The surface this antibody Fv covered had two parts: a largely hydrophobic helical face and, beside it, a strand offering charged side chains and exposed backbone. It belonged to a target identified only as a secreted protein, possibly one domain of it.

Target sequence: MFVTVVAVLCRLGASASGACVEEIVTDSNMTPEISMMQCAVGAQAPLAKWMGEHPIYHANWRLERYKCVPGHYEIKGRA

Starting heavy and light chains: VH: QVQLQESGPGLVKPSETLSLTCTVSGFSISDNAWHWVRQAPGKGLEWLGVILGDESSEYNTPFTSRLTISVDTSKNQFSLKLSSVTAADTAVYYCARLDSGAFDHWGQGTLVTVSS VL: EIVLTQSPDFQSVTPKEKVTITCRASQSIGFMLHWYQQKPDQSPKLLIKHASTLQSGIPSRFSGSGSGTDFTLTINSLEAEDAATYYCQQAYSTPWTFGQGTKLEIK

Predicted structure:
């Protein structure tokens, strides 16, 4: 089954509580063998590493939440 | 809103099976991860295990031989069975929803006492 | 298994004062640490997720900080309703574990 891991990230210091972005952290193409269970209980360490190594999100951003999506995911940041 | 409610017997005899059901409302059980957590009287919290809507599950290591978590998507419920109970299994049992590694919704908890 | 050690175990505090509770992890967990509040005879309530993200509906006097092994929950101006036991929980790897708890009482 195809799985997509999506991060919801919000900028530190921004006053607008509703202004966050979505990013695809990984999916079944980039992380073969990823399952919904591995996402639900095992994605936290890879997500921490991904965010810490990210050229933009390594600083001045926080993780609001992440999503485990069965199937492909289309980023909803476009209006 | 999402609500979780535990139900089941509050008293279980030693060596028998503890059985609880969590009823979920306001959200489809198919779409998230559902957990059991317990708390012995005056003690801290202990994670027991997780189930997904596809019936896949994972249990905390001490419980792998005794614990079964199951899901009934048609009733929007998930359940816990813990076999061969002893007094050490006396606790308040909570069902909880996991979102992003955090338990954002909890049932009210139900005390289960293991006693002769 | 990742062990979380909270400090202090117990604290008696005057209203309006700043309260700091710490949680130390036995190994690095990045920012995958959550804080819960539990009042007597109630279920735990999520306060802070991912070390520093305030859960919706939680008063802004609560804040969290830290990464790696050392984490802090802060209550900037304690109110009487904040008397409770506070738990940290790691979500870095299974089995997920909780700290032993910190009980706050009001003087």
């Amino acid at each position: 089954m195809f799985v997509t891991v999506v991060a919801v990230l919000c900028r530190l210091g921004a006053s607008a509580s509703g202004a966050c972005v979505e990013e695809i952290v990984t999916d079944s193409n980039m992380t073969p063998e990823i399952s919904m269970m591995q996402c639900a209980v095992g994605a936290q360490a890879p997500l921490a590493k991904w965010m810490g190594e990210h050229p933009i999100y390594h600083a001045n951003w926080r993780l609001e939440r992440y999503k485990c999506v069965p199937g492909h995911y289309e980023i909803k940041g476009r209006a | 809103q999402v609500q979780l409610q535990e139900s089941g017997p509050g008293l279980v005899k030693p060596s028998e099976t503890l059985s609880l059901t969590c009823t979920v409302s306001g959200f489809s059980i198919s779409d998230n991860a559902w957990h059991w957590v317990r708390q012995a009287p005056g003690k801290g919290l202990e994670w027991l295990g997780v189930i997904l809507g596809d019936e896949s599950s994972e249990y905390n290591t001490p419980f792998t031989s005794r614990l079964t978590i199951s899901v009934d998507t048609s009733k929007n419920q998930f359940s816990l069975k813990l076999s061969s109970v002893t007094a050490a299994d006396t606790a308040v049992y909570y069902c909880a929803r996991l979102d992003s590694g955090a338990f954002d919704h909890w049932g009210q908890g139900t005390l289960v006492t293991v006693s002769s | 298994e990742i062990v979380l050690t909270q400090s202090p175990d117990f604290q008696s505090v005057t209203p309006k004062e700043k309260v700091t509770i710490t949680c130390r992890a036995s190994q690095s967990i990045g920012f995958m640490l959550h804080w819960y509040q539990q009042k007597p005879d109630q279920s735990p309530k999520l306060l802070i997720k991912h070390a520093s993200t305030l859960q919706s509906g939680i008063p802004s006097r609560f804040s969290g900080s830290g990464s790696g092994t050392d984490f802090t929950l802060t209550i900037n101006s304690l109110e009487a309703e904040d008397a409770a036991t506070y738990y940290c929980q790691q979500a870095y790897s299974t089995p997920w574990t909780f700290g032993q708890g910190t009980k706050l009482e009001i003087k």

All structures and binding outcomes here were predicted by computation, and none was measured. Numbering is sequential along each chain, and antibody residues are marked heavy or light.

At the start, heavy Val50 and Leu52 covered the target's helix around Met37, while the light chain followed it from Val41 to Met51. On the strand, heavy Asp99 formed a salt bridge with target Arg65, and heavy Ser100 lay against target Arg65 and Tyr66, hydrogen bonding to the latter's backbone.

The first design, heavy L52Y with heavy G101E, was predicted to bind far less tightly than the start. Heavy Leu52 had rested on target Met36 and Met37, and heavy Gly101 had grazed target Gln44 and Tyr66. The variant could not be placed reliably, so crowding by either larger side chain was only a possible cause.

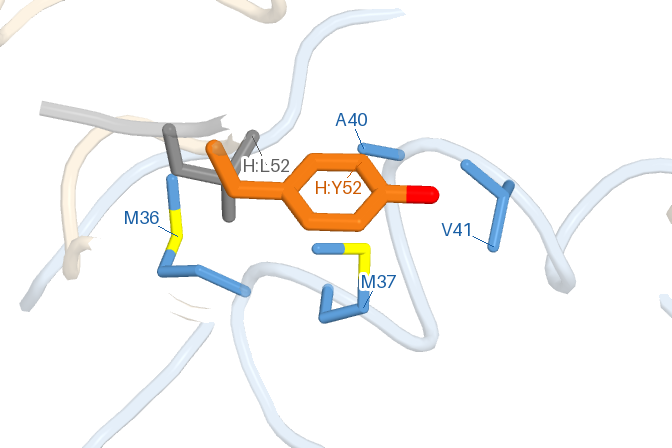
Heavy L52Y is overlaid on the earlier pose near target Met36 and Met37, with the old side chain gray, the new one orange and target residues blue. Only one of the repeated predictions is pictured each time, with dashes for its possible hydrogen bonds; the text counts only contacts that most of the models share.

Relative to the start, heavy S100R with light Y92Q probably bound far worse. These changes replaced the serine bonded to the strand and the ring lying on target Ala45. No dependable pose emerged, and their effects could not be separated.

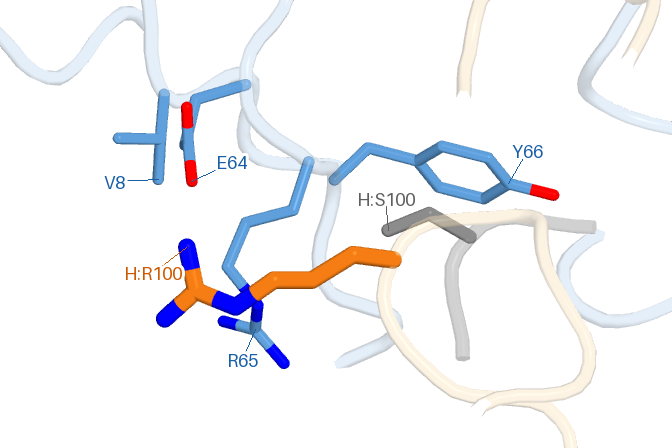
Heavy S100R is overlaid on the earlier pose beside target Glu64, Arg65 and Tyr66.

Heavy S100Y alone was a large loss for predicted binding. The new contacts were uncertain, but a bulky ring plausibly could not fit where serine had reached the backbone of target Tyr66.

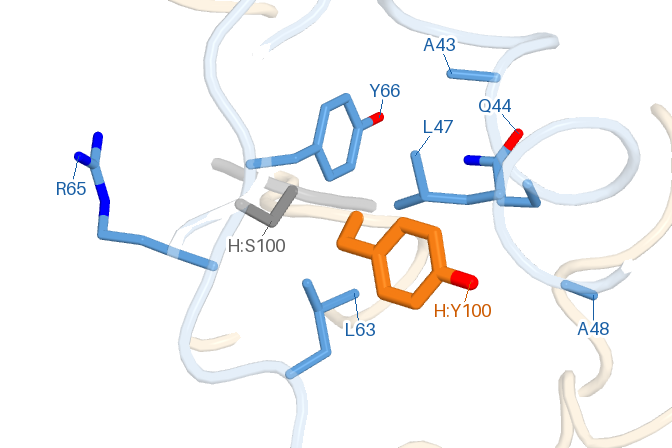
Heavy S100Y is shown with target Gln44, Arg65 and Tyr66.

After light Y92L, the modelled interface was less stable than at the start. Leucine kept hydrophobic bulk but gave no trustworthy pose, suggesting that tyrosine's flat ring or hydroxyl better suited the surface around target Ala45.

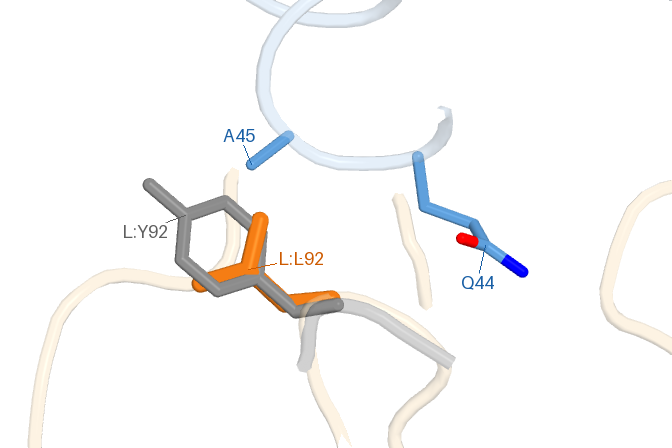
Light Y92L is shown with target Gln44 and Ala45.

Taken together, heavy S57F and light T94S appeared neutral for computed binding. Heavy position 57 only brushed target Met37 with either side chain, and light Ser94 gave up threonine's packing on target Val41. New contacts may have compensated: the heavy Gly101 backbone hydrogen bonded to target Tyr66, while light His34 and Tyr92 engaged target Gln44. Neither change was kept.

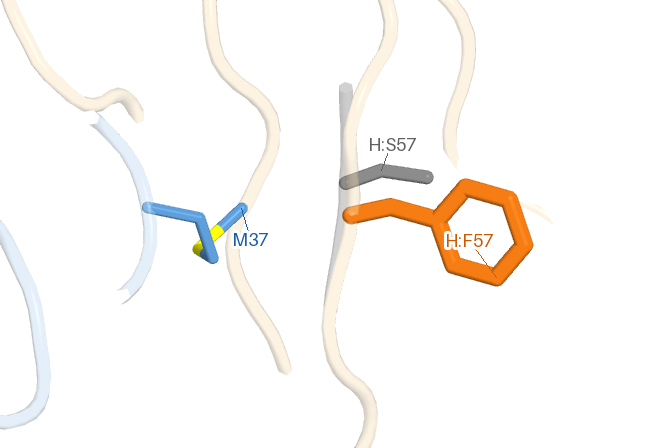
Heavy S57F is shown with target Met37.

Heavy S100L with light T94V greatly impaired predicted binding and left the pose unresolved. Valine resembles the threonine that had touched target Val41 in shape, whereas leucine cannot supply serine's side-chain hydrogen bond. That made the heavy change the likelier, though unproven, cause.

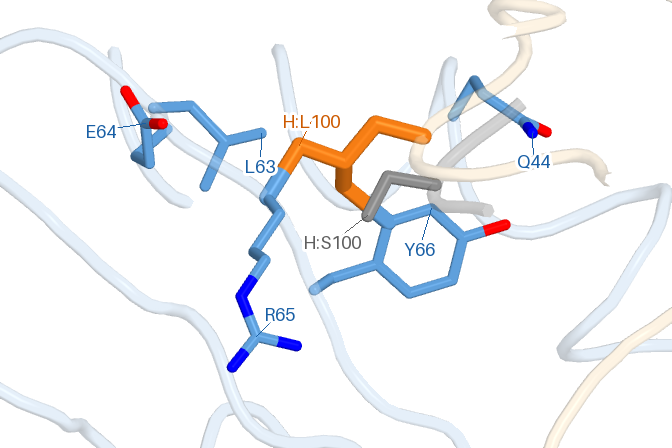
Heavy S100L is shown with target Gln44, Arg65 and Tyr66.

The design pairing heavy S100L with light Y92D was expected to bind far less tightly than the start. Its placement was uncertain, but it put a hydrocarbon where a polar bond had been and a charge where a ring had covered target Ala45. Either could have been costly.

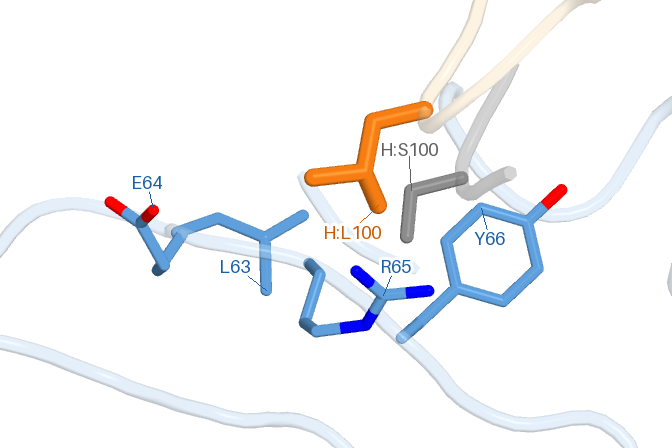
Heavy S100L is shown beside the target strand from Leu63 to Tyr66.

Compared with the start, heavy D99Y with light A91L bound worse in the prediction. Tyrosine lacked the charge that had paired with target Arg65, and leucine added bulk where alanine had skimmed target Gln44. No reliable structure showed which mattered.

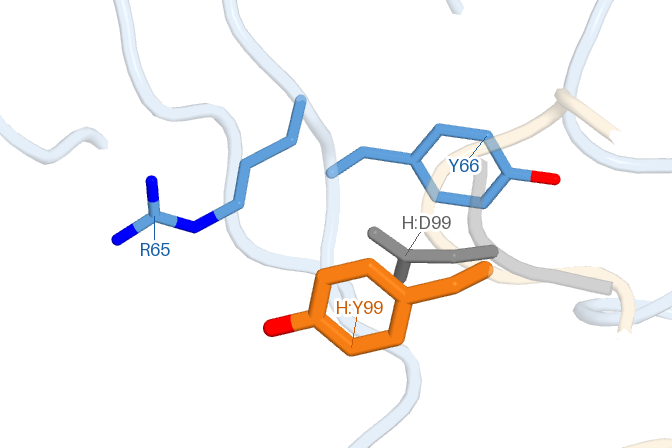
Heavy D99Y is shown with target Arg65 and Tyr66.

Heavy S56Y with light K49H amounted to a large loss in computed binding. Heavy Ser56 had only grazed target Met37, and light Lys49, a framework residue, had made slight contact with target Glu64 and Arg65. With no credible new pose, these faint contacts did not explain the result. The start remained the best design so far.

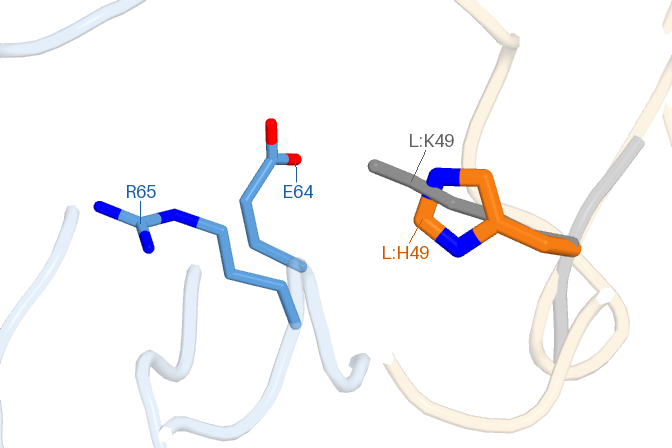
Light K49H is shown with target Glu64 and Arg65.

With heavy S100W and light F31Y, the interface was predicted to be far less stable. The largest side chain replaced the small serine at the strand, and a hydroxyl was added to a ring that had nestled among target Ala48, Met51 and Leu63. Both were plausible mismatches, although the pose was too uncertain to tell.

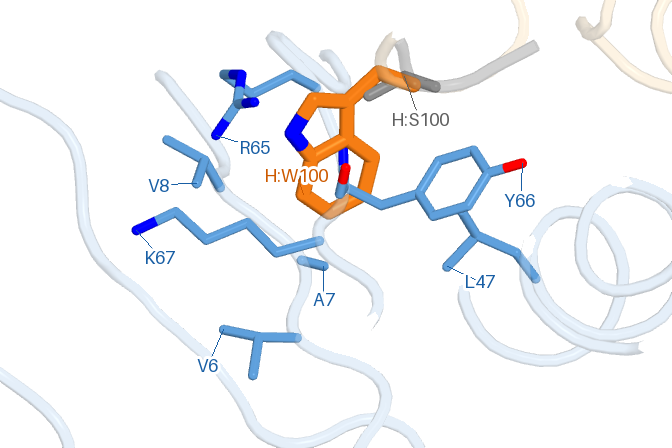
Heavy S100W is overlaid on the earlier pose near target Arg65, Tyr66 and Lys67.

Taken on its own, heavy E58K appeared to favor predicted binding. Glutamate and lysine alike made only glancing contact with target Met37 and Val41, so packing did not explain the gain. Reversing the charge may have improved longer-range electrostatics. This became the best design so far.

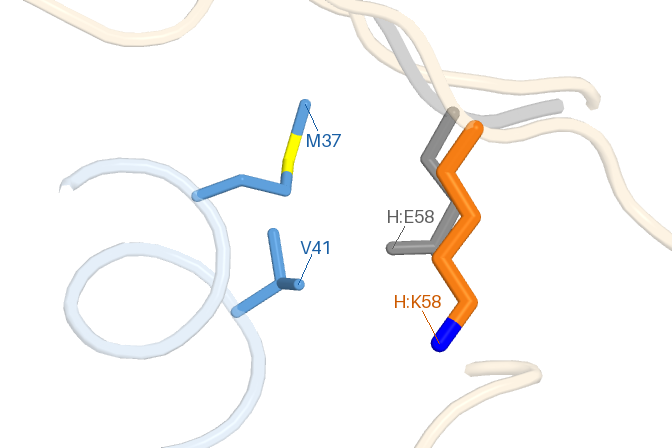
Heavy E58K is shown with target Met37 and Val41.

Adding light A91G and light W96Y improved modelled binding over that design. Light Tyr96 kept tryptophan's packing on target Val41 and added hydrogen bonds to that residue's backbone and to target Gln44. Light Gly91, still only skimming target Gln44, may have made room, but neither change was tested alone. Elsewhere, heavy Leu52 gained contact with target Ala40, while light Lys49 lost a salt bridge to target Glu64 and light Thr53 its bond to the target Leu63 backbone. Both changes were carried forward.

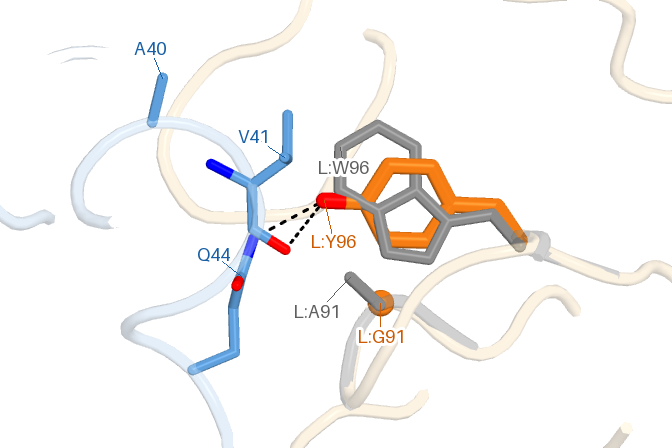
Light W96Y and A91G are shown with target Ala40, Val41 and Gln44.

The variant with heavy S56A and heavy S100G was predicted to bind far less tightly than the best design so far. Heavy position 56 stayed at the fringe of target Met37. Heavy Gly100, however, lost serine's packing and hydrogen bond on the strand, and the neighboring salt bridge from heavy Asp99 to target Arg65 disappeared. Small size alone was apparently not enough at heavy position 100.

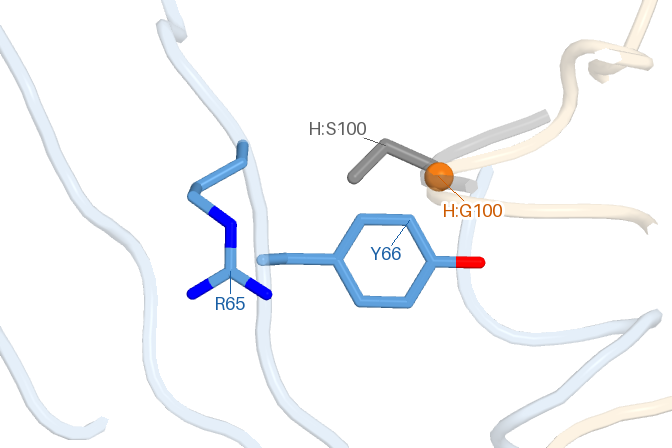
Heavy S100G is shown with target Arg65 and Tyr66.

Relative to the best design so far, heavy A33I with light M32F was expected to bind about the same. Isoleucine turned a faint contact with target Ala40 into packing. Phenylalanine kept methionine's contact with target Gln44 but traded target Leu47 for Leu63. Light Tyr92 also reached target Gln44, while light Tyr96 lost its bond to the target Val41 backbone. The effects may have cancelled, and the pair was set aside.

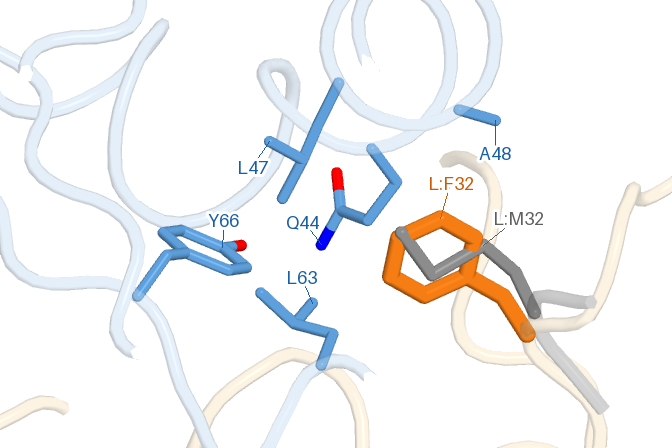
Light M32F is shown with target Gln44, Leu47 and Leu63.

Heavy L98D with light M32F was a gain for predicted binding, and both were kept. Heavy Leu98 had grazed target Ala40, Val41 and Gln44, whereas aspartate made no lasting target contact. Light Phe32, Tyr92 and Tyr96 shifted contacts as in the previous design. Light Lys49 regained its salt bridge with target Glu64, while heavy Val50 left target Val41 and light Phe31 left target Ala48. The contrast with the previous design suggested an indirect benefit from aspartate, though neither change was isolated.

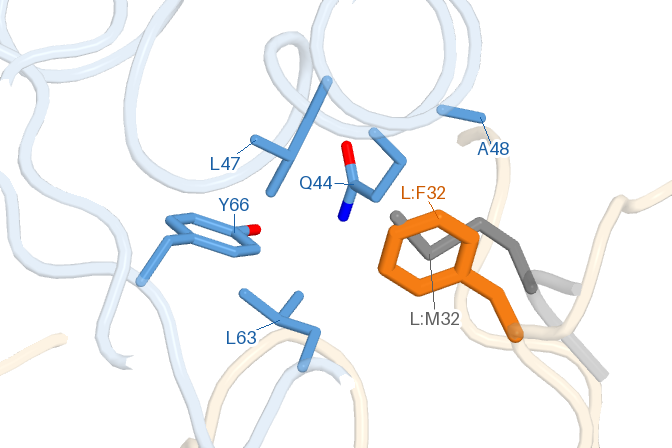
Light M32F is shown amid target Gln44, Leu47, Ala48 and Leu63.

That design was the best overall and was predicted to bind far better than the start. It carried heavy E58K and L98D with light M32F, A91G and W96Y.

Final sequences: VH: QVQLQESGPGLVKPSETLSLTCTVSGFSISDNAWHWVRQAPGKGLEWLGVILGDESSKYNTPFTSRLTISVDTSKNQFSLKLSSVTAADTAVYYCARDDSGAFDHWGQGTLVTVSS VL: EIVLTQSPDFQSVTPKEKVTITCRASQSIGFFLHWYQQKPDQSPKLLIKHASTLQSGIPSRFSGSGSGTDFTLTINSLEAEDAATYYCQQGYSTPYTFGQGTKLEIK

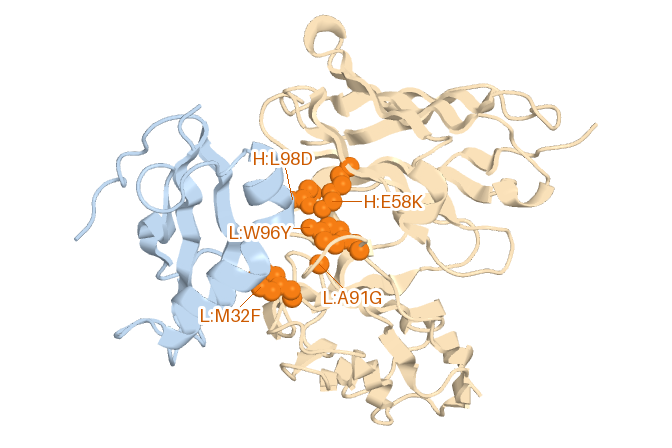
The final complex shows the target in pale blue and the antibody in pale orange, with changed side chains as orange spheres.

On the target's helix, the predictions favored hydrophobic cover: heavy Val50 and Leu52 over target Met37, and aromatic rings at light positions 31, 32 and 92 farther along. They also favored polar partners for target Gln44, supplied in the final model by light Tyr96 and the light Gly91 backbone. Lysine was preferred to glutamate at heavy position 58, where it ended up against target Met37.

On the strand, they favored heavy Asp99 opposite target Arg65, light Lys49 opposite target Glu64, and hydrogen bonds to the target backbone from light His50 and the small, polar heavy Ser100. Replacing that serine was the clearest thing to avoid, since every design that did so, with a larger residue or with glycine, fared far worse. Designs that gave up light Tyr92 or heavy Asp99 also lost predicted binding, though the latter was changed only as part of a pair.